Biochemist: The target is a pentapeptide repeat-containing protein: MNADLRNADLRHANLYRSDLSSANLSDADLRGTNLYGANLRGANLRNADLRDANLREANLHDVDLRSSHLSGADLYCVDLSTVNLRNTDLRGVDLSSAELPESTFIIVGEKYFISISHGEYVQVGCQLHTIAKWRQFTKQEIANLGGDSILEFHHRLMKIIDFYCKDGECIE

The starting minibinder is: SSSAYFSDDDVVKIYRRGGREPVSYFAKPKTKEEALEALRKYAKEKGIPDSAVEFAERYIEHLYSD

This is the structural model for those sequences.
């Protein structure tokens, strides 16, 4: 059953081991939802709010999480290798034993949250841009993005990006 | 010399494909030597695998290079 749950309010719902395969959950509010062991294979979660959701043991194969909010979500032991994580807020998630997609790095505890998605995009806090764009910004442009705080971090950010991605090639 | 005591809250964690445990290091130290010392002490205390320590050492070497 391909449920249409677009814009649904599912806050704190109990969806333990539910079958949500191929469901359209785009723009849904799933804050604090219990999705433990749920089958979400192929589901559309674009722009969904999953903050503090429990996703332990959920099947996320081929899920689209672009532009979703997952801060505080529990992703322990979830296979994310086929998940689209572009522009996804992963601050504060439990990624212990999780399997990430290729060329994907999540850095927690630097001054800003940093993610490198699929060797293409770098998110720094609330700012998402391509690697090329991050390298092209002037100091004034960086200051305009997030003020003096991000400008002070800029040199370190460039070194972080360069460690993971050199000349258009990213480490695994 | 002053002792730089760092809590688990000061640890930067790097999650990547194929790593069951995140790579961990401290970002606060101002010098490479302090950062490497803090990493090695933390790794010994927590039993961090050598391969993760080696990755963190390469990352620290890069971050503190010119």
């Amino acid at each position: 059953m391909n449920a249409d749950l677009r814009n649904a309010d599912l806050r704190h719902a109990n969806l333990y081991r539910s079958d949500l395969s191929s469901a359209n959950l785009s723009d849904a509010d799933l804050r604090g939802t219990n999705l433990y062991g749920a089958n979400l294979r192929g589901a559309n979660l674009r722009n969904a709010d999953l903050r503090d959701a429990n996703l332990r043991e959920a099947n996320l194969h081929d899920v689209d999480l672009r532009s979703s909010h997952l801060s505080g979500a529990d992703l322990y032991c979830v296979d994310l290798s086929t998940v689209n994580l572009r522009n996804t807020d992963l601050r504060g998630v439990d990624l212990s034993s999780a399997e990430l997609p290729e060329s994907t790095f999540i850095i927690v505890g630097e001054k800003y949250f940093i993610s490198i998605s699929h060797g293409e995009y770098v998110q720094v806090g609330c700012q998402l841009h391509t690697i090329a764009k991050w390298r092209q910004f002037t100091k004034q442009e960086i200051a305009n993005l997030g003020g003096d705080s991000i400008l002070e971090f800029h040199h370190r950010l460039m070194k972080i990006i360069d460690f993971y991605c050199k000349d258009g090639e990213c480490i695994e | 010399s002053s002792s730089a005591y760092f809590s688990d809250d000061d640890v930067v964690k790097i999650y990547r494909r194929g790593g069951r445990e995140p790579v961990s290091y401290f970002a606060k130290p101002k010098t490479k030597e302090e950062a490497l010392e803090a990493l090695r002490k933390y790794a010994k205390e927590k039993g961090i695998p050598d391969s993760a320590v080696e990755f963190a050492e390469r990352y620290i070497e890069h971050l503190y290079s010119d």

Structural biologist: All structures and effects of sequence changes here come from prediction, not measurement.

Biochemist: Binder Y25, on the second strand, hydrogen-bonds to target E110. What does Y25R do?

Structural biologist: It ranks worse, so the starting design remains the parent. R25 finds no lasting partner, although binder R20 now meets target S97. Opposite charge alone apparently cannot replace a well-placed tyrosine.

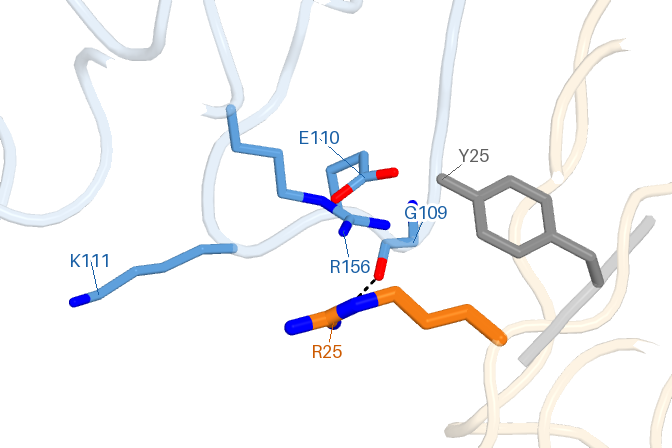
Y25R near target E110, with the old binder overlaid on the new pose, the old side chain gray, the new orange and target residues blue. The close-ups each come from a single predicted structure, whose polar contacts are dashed; some don't hold up in repeat predictions, and the text doesn't count them.

Biochemist: Next come I14F and R17T. I14, on the first strand, rests against target I107 and Y164. Loop residue R17 touches target L100 and forms salt bridges with E102 and E172.

Structural biologist: Computed binding drops sharply, and both are discarded. F14 adds target F105, while T17 trades the salt bridges for hydrogen bonds to the target backbone at P101, S103 and T104. Ring bulk or lost charge could be responsible.

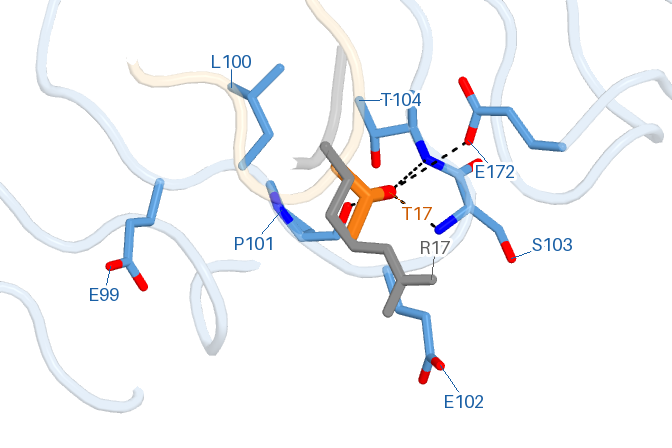
R17T with target P101, E102, S103, T104 and E172.

Biochemist: What about F55Y, in the second helix, where phenylalanine lies against target F163 and I171?

Structural biologist: That scores above the parent and replaces it. Y55 keeps F163 but leaves I171. A hydroxyl may suit this edge of the hydrophobic patch, though the contacts don't explain the gain.

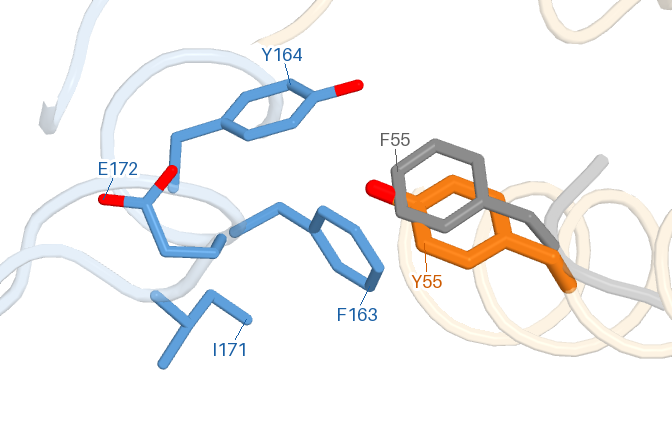
F55Y with target F163, Y164 and I171.

Biochemist: Now Y59F with D66W? Helical Y59 contacts target F163 and Y164, and terminal D66 only grazes K159.

Structural biologist: The ranking is essentially unchanged, so neither is kept. F59 holds F163 without Y164, and W66 remains peripheral. Gains and losses elsewhere may cancel.

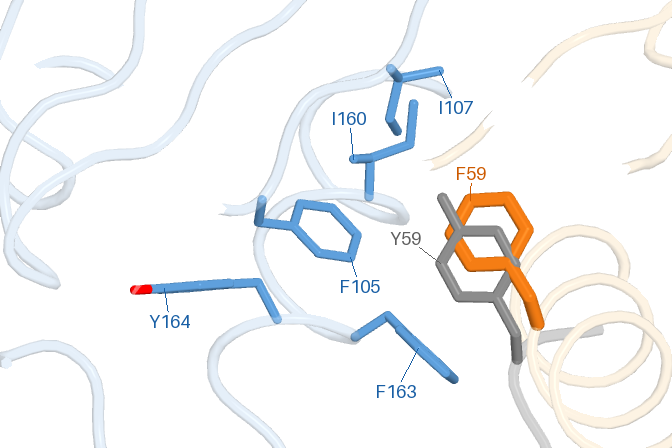
Y59F with target I160, F163 and Y164.

Biochemist: Take V12M and I14Y on the first strand. V12 sits against target G109 and E110, and I14 against I107 and Y164.

Structural biologist: This variant is expected to be a much weaker binder and is dropped. The binder shifts, neither new residue settles on the target, and binder Y15 loses its backbone bond to target I106. The larger side chains probably disrupt strand pairing.

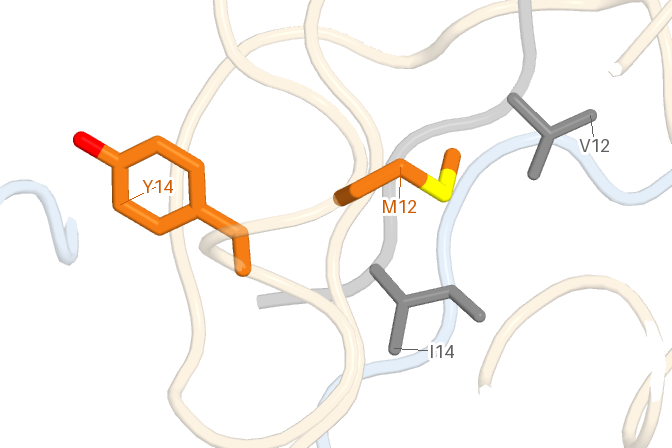
V12M and I14Y, with the old binder overlaid on the new pose and no target residue near enough to show.

Biochemist: And Y15A with R17A? Y15 bonds backbone to backbone with target I106 and covers L95, I106 and V108. R17 lies along target L100 to E102, with a salt bridge to E102.

Structural biologist: The pair is predicted to be very damaging, so the parent stands. The pose moves and both alanines merely brush the target. Likely, methyl groups cannot replace that much nonpolar surface and charge.

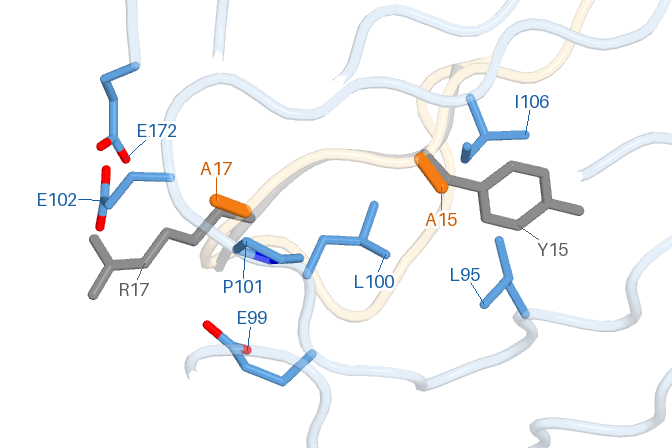
Y15A and R17A with target L95, L100, E102 and I106.

Biochemist: What happens with S1Q at the N terminus and S24V on the second strand? Neither serine has a steady target partner.

Structural biologist: Computed binding goes up, and both carry forward. Neither replacement engages the target, but binder H62 gains a hydrogen bond to the backbone of target F163. Valine favors strands and might steady the fold, though the swaps aren't separated.

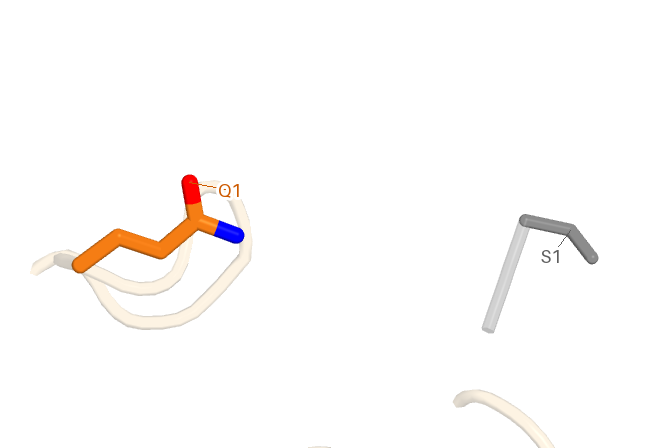
S1Q, with the old binder overlaid on the new pose and no target residue within drawing range.

Biochemist: Consider K13A and H62Y. K13 pairs with target V108 through the backbone. Helical H62 nestles against target K159, D162 and F163, hydrogen-bonding to the K159 and F163 backbones.

Structural biologist: They score far below the parent and are set aside. A13 still pairs. Y62 keeps its neighbors but loses the side-chain bonds to target backbone, and binder L63 leaves target I160. Tyrosine may be too long here, although losing lysine could also matter.

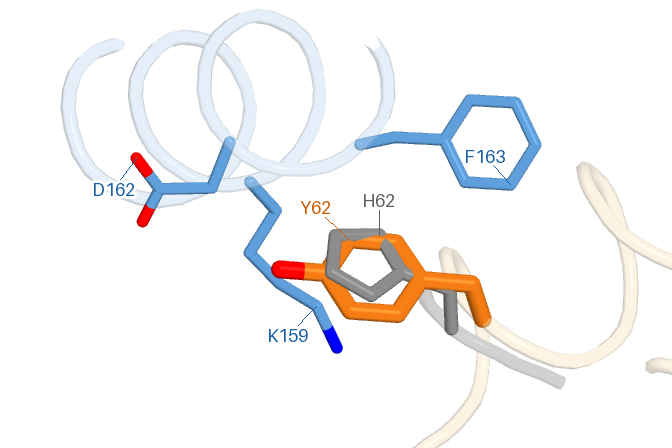
H62Y with target K159, D162 and F163.

Biochemist: How about L63D alone? That helical leucine rests on target K159 and I160.

Structural biologist: It ranks far worse and is rejected. The prediction can no longer place the binder reliably. Despite the nearby lysine, putting a charge against I160 is probably costly.

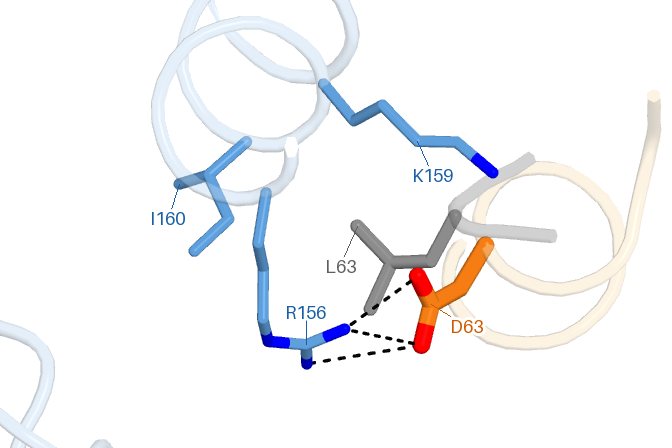
L63D with target R156, K159 and I160.

Biochemist: Then R17S and H62V? R17 now touches target L100 and E102 and bonds to the L100 backbone. H62 has its hold on target K159, D162 and F163.

Structural biologist: Computed binding goes down, so the parent stays. S17 bonds to target backbone much as threonine does. V62 retains only F163, and binder S65 loses a hydrogen bond to target K159. Shortening either side chain could account for it.

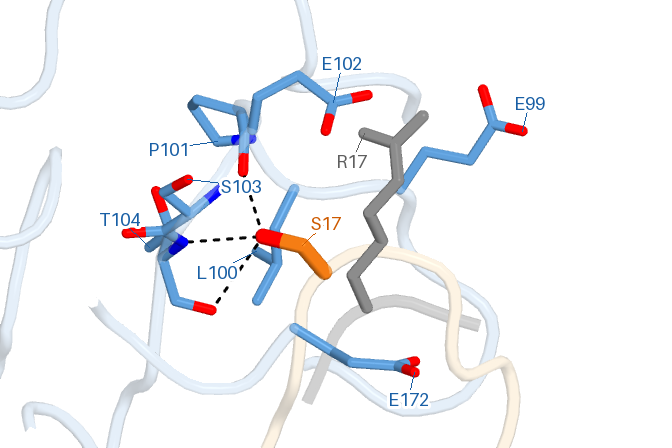
R17S with target P101, E102, S103 and T104.

Biochemist: Suppose Y59F comes with V12A. Y59 is against target F163 and Y164, and V12 against G109 and E110.

Structural biologist: That is predicted to be advantageous and becomes the parent. F59 adds target I160, A12 keeps G109, and binder Y25 and A27 settle against target E110, with Y25 also reaching I107. A smaller residue 12 may let the sheet approach, but neither swap is isolated, and Y59F with D66W gives no gain.

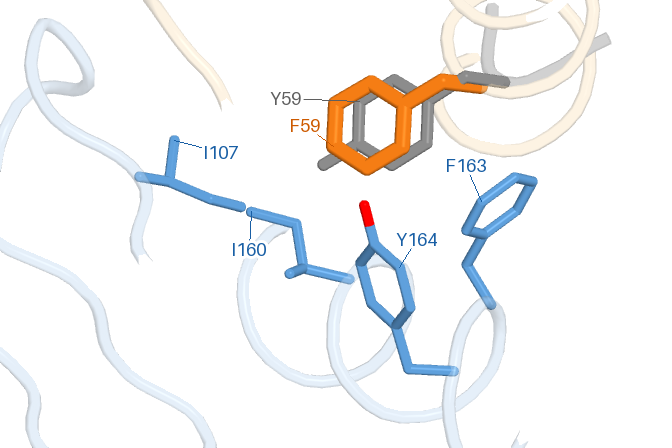
Y59F with target I160, F163 and Y164.

Biochemist: What of the loop swaps R17K and A27N? R17 contacts target L100 and E102. A27 touches target E110, and its backbone bonds to R156.

Structural biologist: The variant scores below the parent and isn't retained. K17 forms a salt bridge with E102 but loses L100, while N27 exchanges the R156 bond for one to the target G109 backbone. Charge alone may not reproduce arginine's fit, or asparagine may crowd its site.

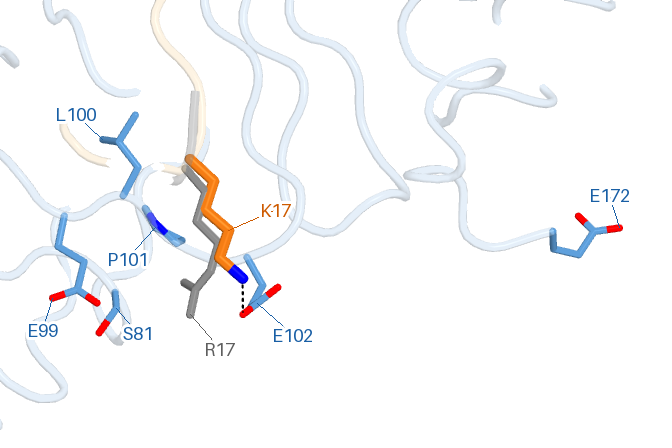
R17K with target L100 and E102.

Biochemist: And A27Y with H62E? A27 is by target E110 and R156, and H62 by K159, D162 and F163.

Structural biologist: A far weaker binder is expected, so neither survives. Y27 lies on target G109 and E110 without the R156 bond. E62 loses histidine's hydrogen bonds, and binder Y55 loses one to target Y164. Repulsion from D162 or bulk at 27 is plausible.

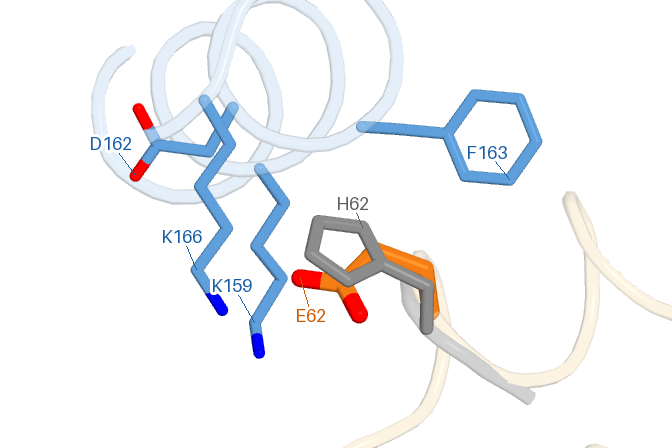
H62E with target K159, D162 and F163.

Biochemist: Y55 in this parent touches target F163 and hydrogen-bonds to Y164. What does reverting it, Y55F, do?

Structural biologist: It is predicted to be tolerated, with no real change, and tyrosine stays. F55 gives up the hydrogen bond but regains target I171, perhaps an even trade. Tyrosine's earlier advantage seems to depend on context.

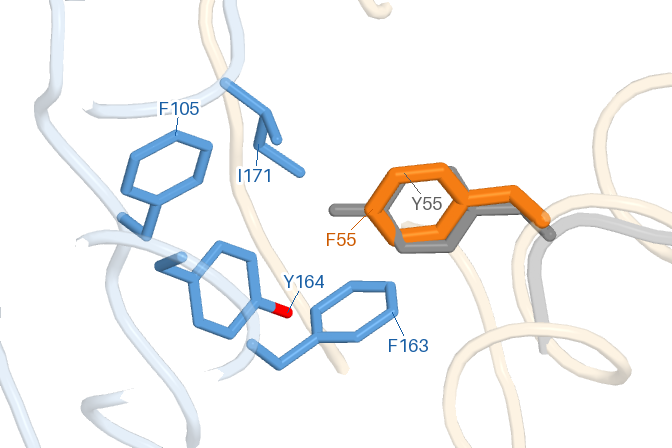
Y55F with target F163, Y164 and I171.

Biochemist: Now K13Q and G18S? K13 both pairs with and leans on target V108, and the G18 backbone bonds to target E99.

Structural biologist: They rank worse, leaving the parent in place. Q13 keeps only the backbone pairing, and S18 hardly reaches E99. The loop may need glycine's flexibility, or lysine's long chain may help cover V108.

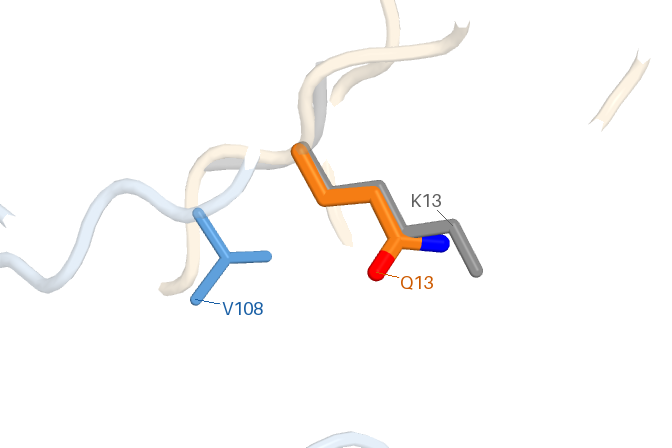
K13Q with target V108.

Biochemist: What about I14F with Y55M? I14 contacts target I107, and Y55 has F163 and Y164.

Structural biologist: Computed binding falls steeply, and both are dropped. F14 adds target F105, but M55 scarcely meets F163, and binder F59 loses target Y164. A ring at 14 may displace the helix, or methionine may be a poor substitute for the ring at 55.

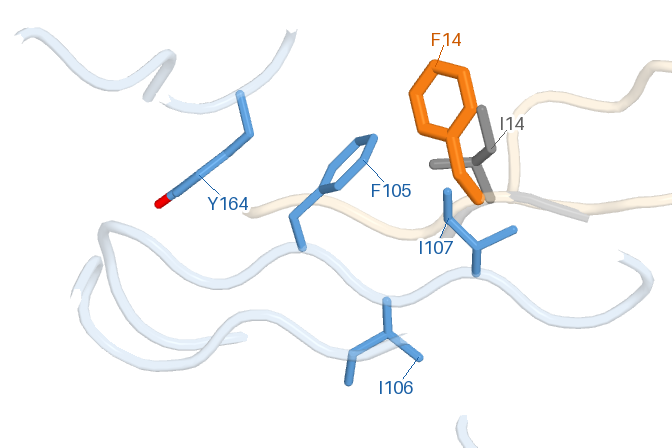
I14F with target F105, I107 and Y164.

Biochemist: Which design comes out best overall?

Structural biologist: The one carrying S1Q, V12A, S24V, F55Y and Y59F. It ranks far above the start, with a confidently predicted interface: QSSAYFSDDDVAKIYRRGGREPVVYFAKPKTKEEALEALRKYAKEKGIPDSAVEYAERFIEHLYSD

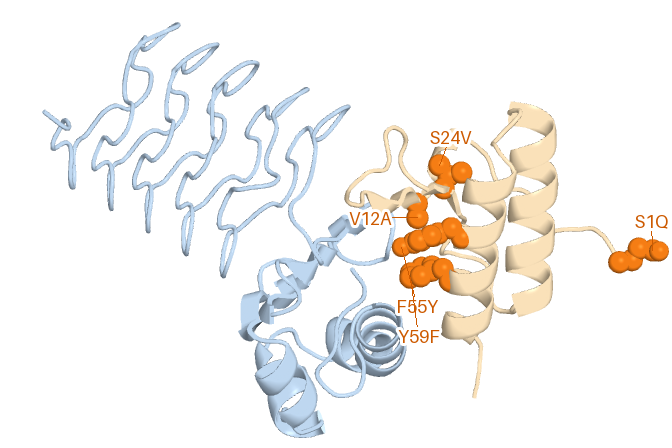
The final complex, with the target pale blue, the binder pale orange and side chains that differ from the start as orange spheres.

Biochemist: So what does this target want from a binder?

Structural biologist: The predictions favor a strand paired with target I106 and V108, beside a helix covering I160, F163 and Y164. On the binder's strand, they favor small A12, long K13, aliphatic I14 and aromatic Y15, followed by R17 against target L100 and E102 and a flexible G18. Binder Y25 and a small residue 27 suit target E110.

On the binder's helix, they favor tyrosine or phenylalanine at 55, an aromatic at 59, histidine at 62 for bonding to target backbone, and hydrophobic L63.

The clearest things to avoid are aspartate at 63 and arginine at 25. Variants with a ring at 14, or with R17 or H62 replaced, also consistently rank lower, though those swaps always come paired with another, so their individual costs are uncertain.